Scientist: A tryptophan on one of the target's helices is the landmark of this site, with hydrophobic and polar side chains around it. The target is a YcaO domain-containing protein from Actinomycetes, possibly just one domain of it, and the design is a 71-residue minibinder.

The target sequence is MATRKHRWPKTQDGIEDAALHILEWLAEQGVNATLRVDADRLAEDRPAWTFAASGGPLPHGIRADGATPDQCLSMALAELRTAGINVPY

The starting binder is SNEQKEKIDELKNTIFAAESKSLKEKKWIAAILRVLINIIKEEADPEVKGYVEMLESFFEEFVEKIKKLEQ

Computed backbone of the complex, before any changes:
């Protein structure tokens, strides 16, 4: 019983694991970043996804939280842009 | 709303600007766009649904170009 996604993913427009690409892109710029889910917050229906980043061109650490990975990453991208990372949007 | 139309237009322009970027840059731009488009689709008012569909179509075309370059 594989829990792996069907090998014909329709939601992927050629970019699977968008979060992994974003983390790698940040690492190439010297930014240490994590995306984690907090099990206790998830069980309580609280925003459980947390992005944290530090180092490199960042003047200080940033943190963003969200109820879904996409919401969390969207907030994180806004924070990164405000901190001076050249986010292309 | 007009704010949503402006955000959609910004993402459309980002897609078009990305067409001249390297394959490596295209890939992380596409990852960022995937996240942002997902949020816009979730939040869009009924009046901008057509704009979102057009944006998604441009994005899908952009991703197909990336896939061809990787082959």
């Amino acid at each position: 019983m594989a829990t792996r996604k069907h090998r014909w993913p329709k939601t992927q427009d050629g970019i699977e694991d968008a979060a992994l690409h974003i983390l790698e892109w940040l690492a190439e710029q010297g930014v240490n970043a994590t995306l984690r889910v907090d099990a206790d917050r998830l069980a309580e229906d609280r925003p459980a996804w947390t992005f944290a980043a530090s180092g490199g061109p960042l003047p200080h650490g940033i943190r963003a939280d969200g109820a879904t990975p996409d919401q969390c990453l969207s907030m994180a991208l806004a924070e990164l842009r405000t901190a001076g990372i050249n986010v292309p949007y | 709303s007009n704010e949503q139309k402006e955000k959609i237009d910004e993402l459309k322009n980002t897609i078009f600007a990305a067409e001249s970027k390297s394959l490596k840059e295209k890939k992380w731009i596409a990852a960022i766009l995937r996240v942002l488009i997902n949020i816009i689709k979730e939040e869009a008012d009924p009046e901008v649904k057509g704009y979102v569909e057009m944006l998604e179509s441009f994005f899908e075309e952009f991703v197909e170009k990336i896939k061809k370059l990787e082959q």

Colleague: Every structure and outcome we discuss is a computed prediction, and none is a laboratory measurement. Each candidate carries one swap and is compared with the parent, meaning the best design so far.

Scientist: What does V35M do, in the binder's second helix?

Colleague: It is predicted to bind worse. Valine rests against the target's D70, L73 and S74, whereas the methionine candidate has no reliable placement. A longer side chain may fit that space poorly.

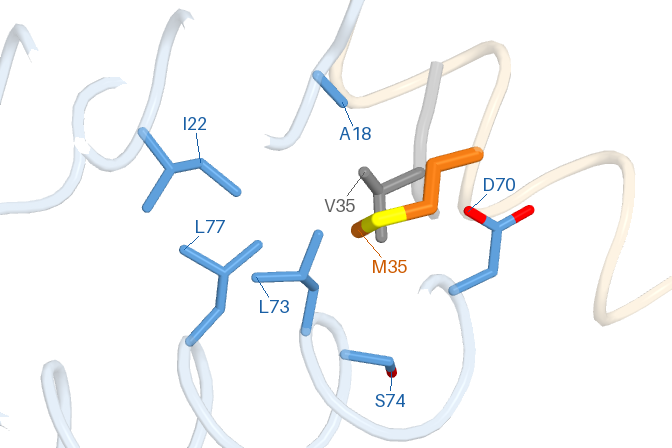
V35M beside target A18, I22, D70, L73, S74 and L77, with the old side chain gray, the new one orange and target residues blue. Throughout, dashed lines are the polar contacts of just the one model drawn; only those that persist from model to model count as bonds in the text.

Scientist: And V35R, at the same position?

Colleague: The modelled interface deteriorates sharply, and no trustworthy arrangement emerges. Arginine might seem a partner for target D70, but valine also touches the hydrophobic target L73. I infer that a long, charged group is hard to accommodate there.

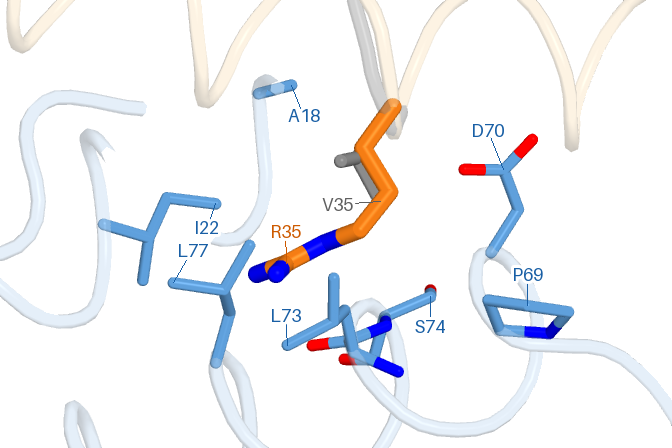
V35R laid onto the parent's pose, with target residues including D70, L73, S74 and L77.

Scientist: How does L11M fare, in the first helix?

Colleague: Predicted binding is about the same. Leucine only grazes target Y89, while methionine settles against it. The closer contact brings no clear advantage, so leucine stays.

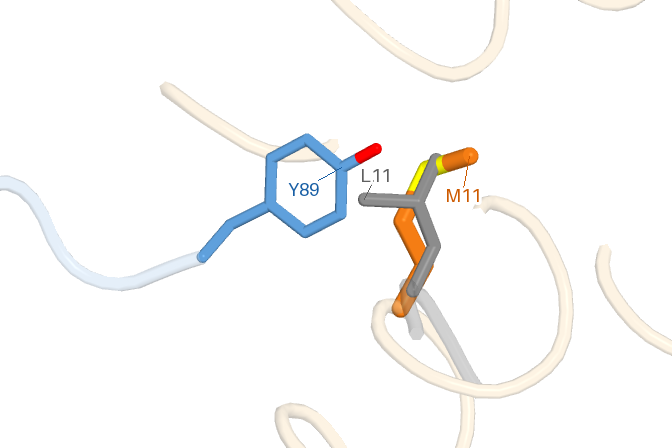
L11M beside target Y89.

Scientist: What about W28K, in the second helix?

Colleague: This candidate is predicted to bind far worse. The binder's tryptophan lies against target W25 and P88, and with lysine the binding geometry becomes uncertain. Putting a positive charge against those largely nonpolar rings may be costly.

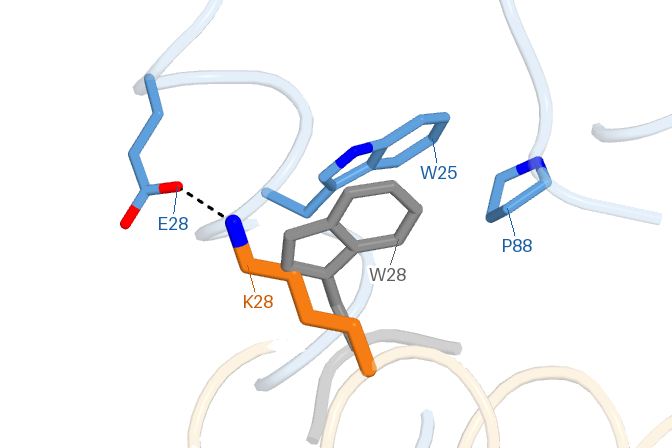
W28K with target W25, E28 and P88.

Scientist: Further along that helix, what happens with I39V?

Colleague: The modelled interface improves, and this candidate becomes the parent. Valine touches target D70 and Q71, just as isoleucine does. Being one carbon smaller, it may sit more comfortably beside those polar residues, though the unchanged partners don't explain the gain.

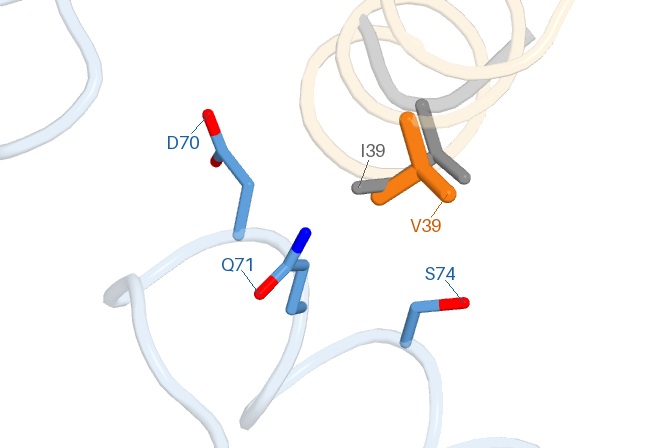
I39V with target D70, Q71 and S74.

Scientist: With V39 carried forward, what does I29F do in the same helix?

Colleague: It causes a large deterioration of the modelled interface. Phenylalanine keeps isoleucine's contact with target P88, but other contacts shift. Binder W28 picks up target I22, binder I32 loses target I22 and W25, and binder E42 loses its hydrogen bond to target Q71. The bulky ring plausibly nudges the helix out of its seat.

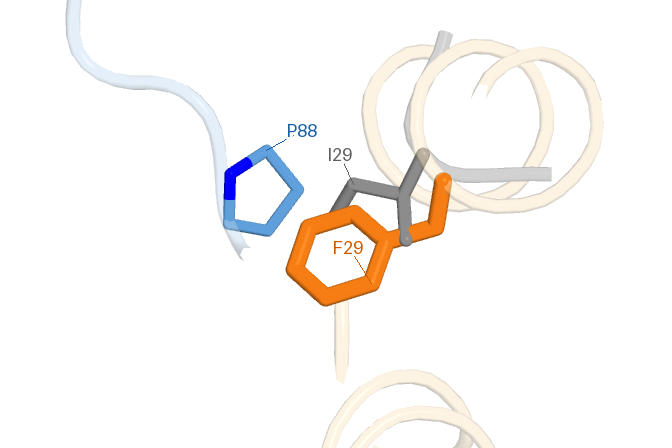
I29F beside target P88.

Scientist: What about K49E, in the binder's third helix?

Colleague: Predicted binding stays much as it is. Neither lysine nor glutamate makes a lasting contact with the target, which probably explains why reversing the charge matters so little. The parent keeps lysine.

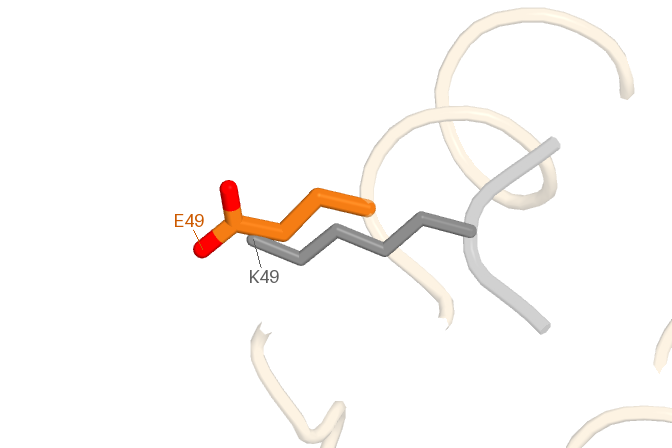
K49E, with no target residue close enough to be drawn.

Scientist: Back in the second helix, how does I29A fare?

Colleague: That is predicted to bind worse. Unlike isoleucine, alanine hardly reaches target P88, and a new contact between binder V63 and target I15 doesn't compensate. Together, I29F and I29A suggest that position 29 needs enough bulk to meet the proline without disturbing its neighbours. Isoleucine stays.

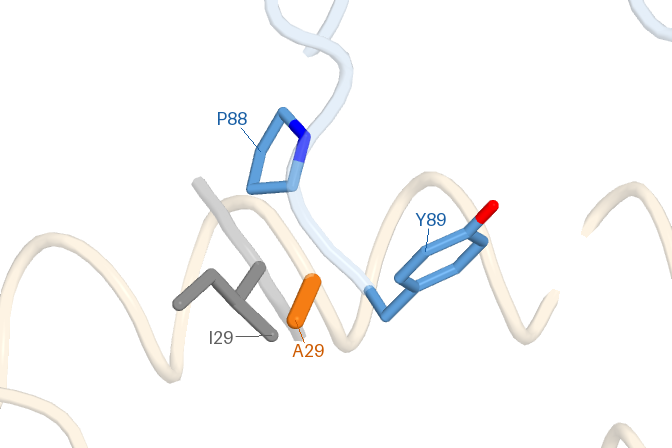
I29A with target P88 and Y89.

Scientist: What comes of L36N, also in the second helix?

Colleague: The modelled interface deteriorates. Leucine leans on target S74 and Y89, while asparagine hydrogen-bonds to S74 and still meets Y89. An amide must give up water to enter an interface, and the new bond probably doesn't repay that cost or replace leucine's hydrophobic surface.

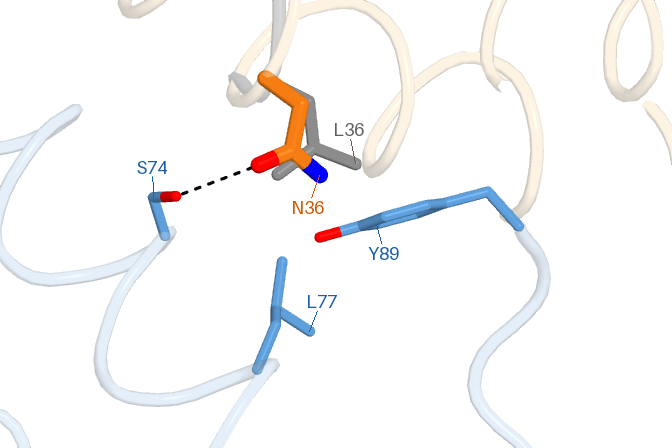
L36N with target S74, L77 and Y89.

Scientist: How about reversing a charge early in that helix, with K24E?

Colleague: The candidate is predicted to bind worse. Lysine forms a salt bridge with target E28, and glutamate puts a negative charge beside that same acid. Trading attraction for repulsion is the likely cause.

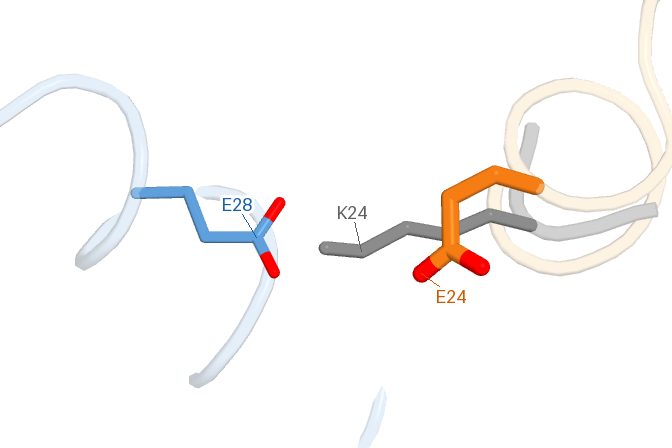
K24E beside target E28.

Scientist: What is the effect of N38S, in the second helix?

Colleague: The modelled interface holds steady. Serine, like asparagine, touches target D70 and hydrogen-bonds to it, and binder L36 gains contact with target L77. Either small polar side chain seems able to do the job. The parent keeps asparagine.

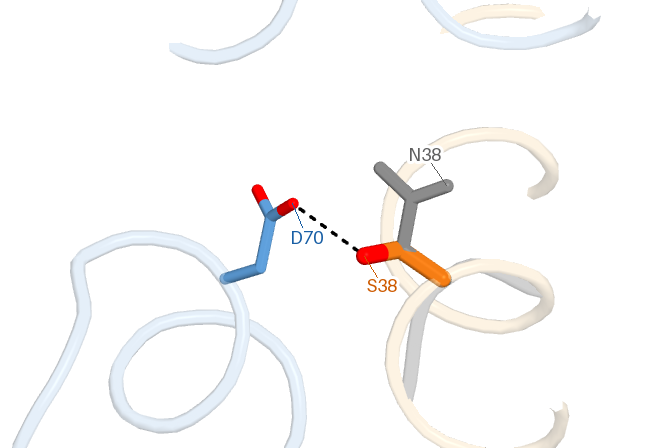
N38S beside target D70, with the old binder laid onto the new pose.

Scientist: Returning to position 35, what does V35Y give?

Colleague: It gives a candidate predicted to bind much worse, with no dependable docking to replace valine's fit against target D70, L73 and S74. Methionine, arginine and tyrosine differ chemically but are all larger than valine, which points to limited room.

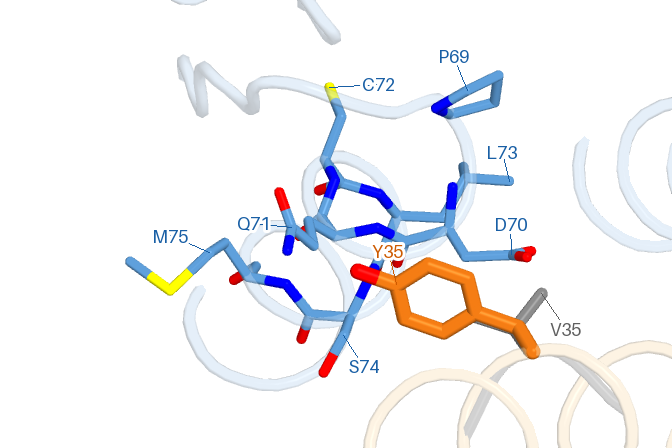
V35Y laid onto the parent's pose, with target residues including D70, Q71, L73 and S74.

Scientist: One helical turn earlier, what about A31I?

Colleague: The modelled interface deteriorates severely. Alanine nestles against target A18 and H21, and the isoleucine candidate cannot be placed with confidence. The two helices probably approach too closely here to admit a branched side chain.

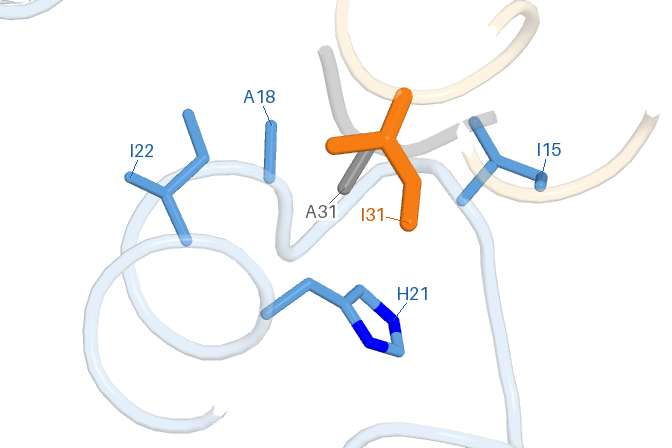
A31I with target I15, A18, H21 and I22.

Scientist: And A31G?

Colleague: Predicted binding is essentially unchanged. Glycine only brushes target A18 and I22. Elsewhere, binder K27 gains target H21 and binder L36 gains target L77, while binder I32 loses target V87 and binder V39 loses target Q71. Those shifts may cancel out. The position appears to tolerate shrinking far more readily than growing, and alanine stays.

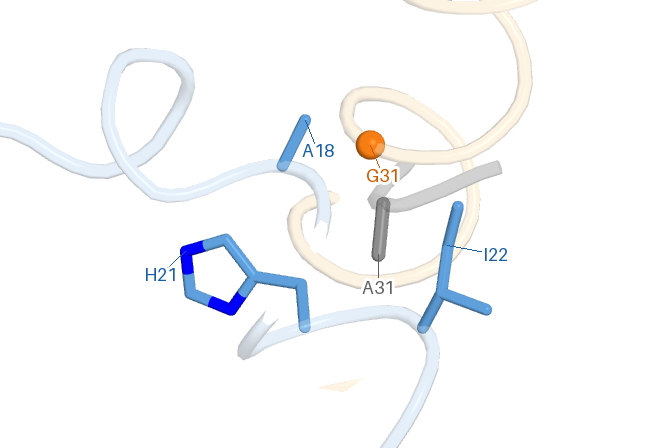
A31G with target A18, H21 and I22.

Scientist: What does E42H do, toward the end of that helix?

Colleague: It makes little difference to predicted binding. Glutamate hydrogen-bonds to target Q71, which histidine scarcely reaches. That bond seems dispensable, or its loss may be offset by removing a negative charge near target D70. The swap isn't kept.

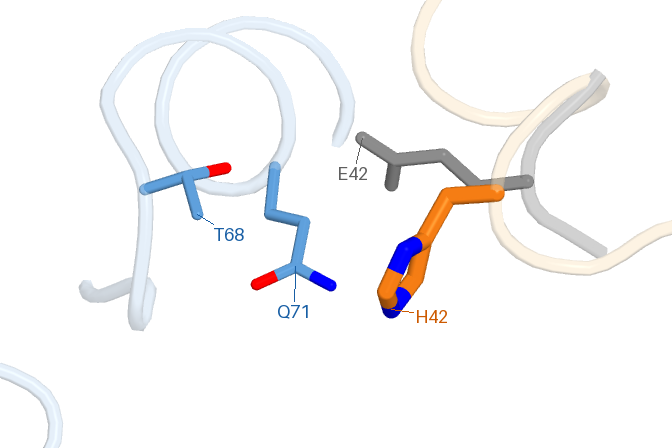
E42H with target T68 and Q71.

Scientist: Back at position 24, how does K24Y compare?

Colleague: It is predicted to bind worse than the parent. Tyrosine lies against target E28 and hydrogen-bonds to it, but the salt bridge is gone. With both an acid and a neutral donor falling short of lysine, the positive charge looks like the useful feature.

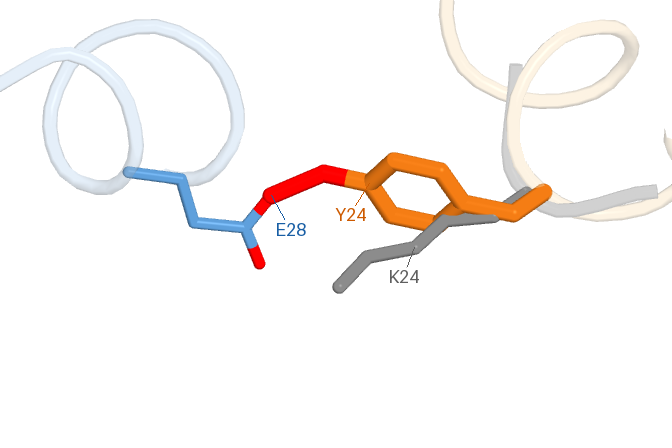
K24Y beside target E28.

Scientist: What happens with W28N in the binder?

Colleague: The modelled interface improves, so N28 joins V39 in a new parent. In the outgoing parent, tryptophan rests on target W25 and E28. Asparagine still meets W25 and adds a hydrogen bond to target H21. A large ring evidently isn't required, and a compact, neutral amide may offer a polar match that the long, charged lysine cannot.

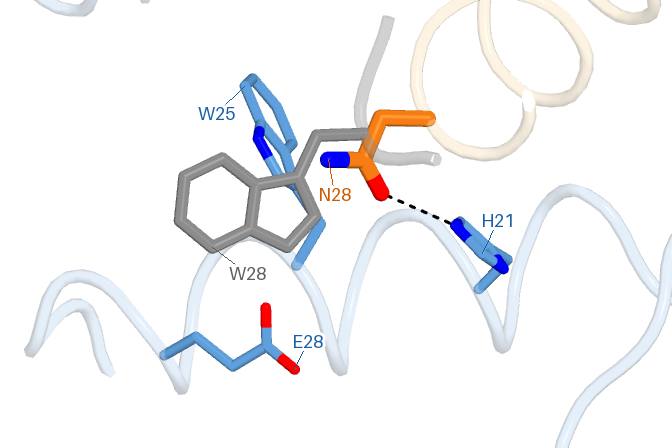
W28N with target H21, W25 and E28.

Scientist: On this parent, with N28 nearby, what does A31I do?

Colleague: Again it is predicted to bind far worse. Alanine's contacts with target A18 and H21 give way to an uncertain pose. Shrinking the binder's residue 28 apparently frees no usable space at position 31.

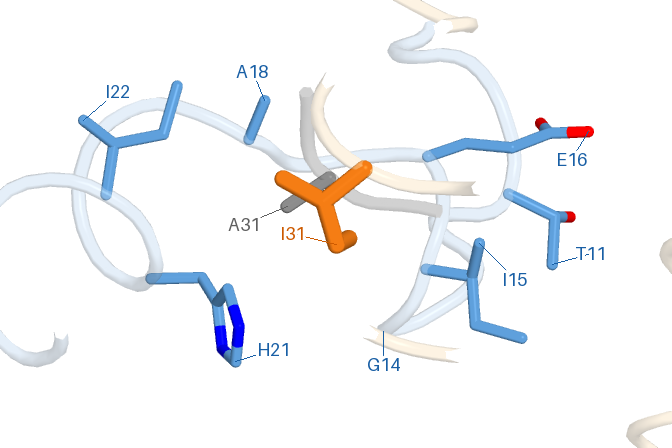
A31I with target residues including G14, I15, A18, H21 and I22.

Scientist: And T14Y, in the first helix?

Colleague: The modelled interface deteriorates. Threonine touches target Y89, while tyrosine lies against both P88 and Y89 and hydrogen-bonds to their backbone. However, binder I32 loses target V87. The local gain may come at the expense of the central helix's fit, although A31G loses that contact too without a penalty, so the explanation is incomplete.

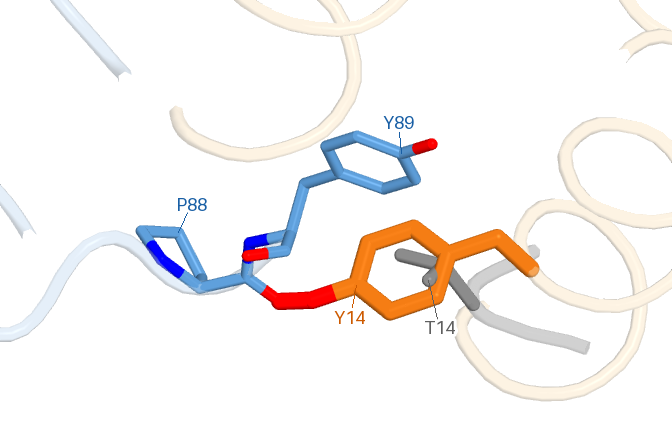
T14Y with target P88 and Y89.

Scientist: Which design comes out best overall?

Colleague: The one carrying I39V and W28N, which is predicted to bind far better than the starting binder and has a confidently modelled interface.

Its sequence is SNEQKEKIDELKNTIFAAESKSLKEKKNIAAILRVLINVIKEEADPEVKGYVEMLESFFEEFVEKIKKLEQ

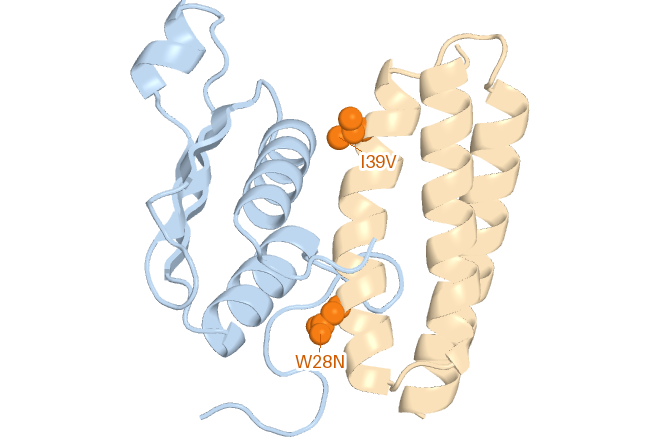
The whole final complex, with the target pale blue, the binder pale orange and the side chains changed by W28N and I39V as orange spheres.

Scientist: So what does this target want from a binder?

Colleague: The predictions favor a closely seated second helix with a hydrophobic centre. Binder I32 reaches target I22, W25, L77, V87, P88 and Y89, although no swap tests it. Around it, they favor a tiny residue at binder position 31, compact valines at 35 and 39, and medium aliphatic side chains at 29 and 36.

Among the binder's polar positions, they favor a positive charge at 24 for target E28, a neutral amide at 28 for target H21, and a small hydrogen-bonding group at 38 for target D70. Positions 11, 42 and 49 tolerate the swaps tried. What the predictions disfavor is extra bulk at 14, 29, 31 or 35, alanine at 29, lysine at 28, and giving up the charge at 24 or the leucine at 36 for a hydrogen bond.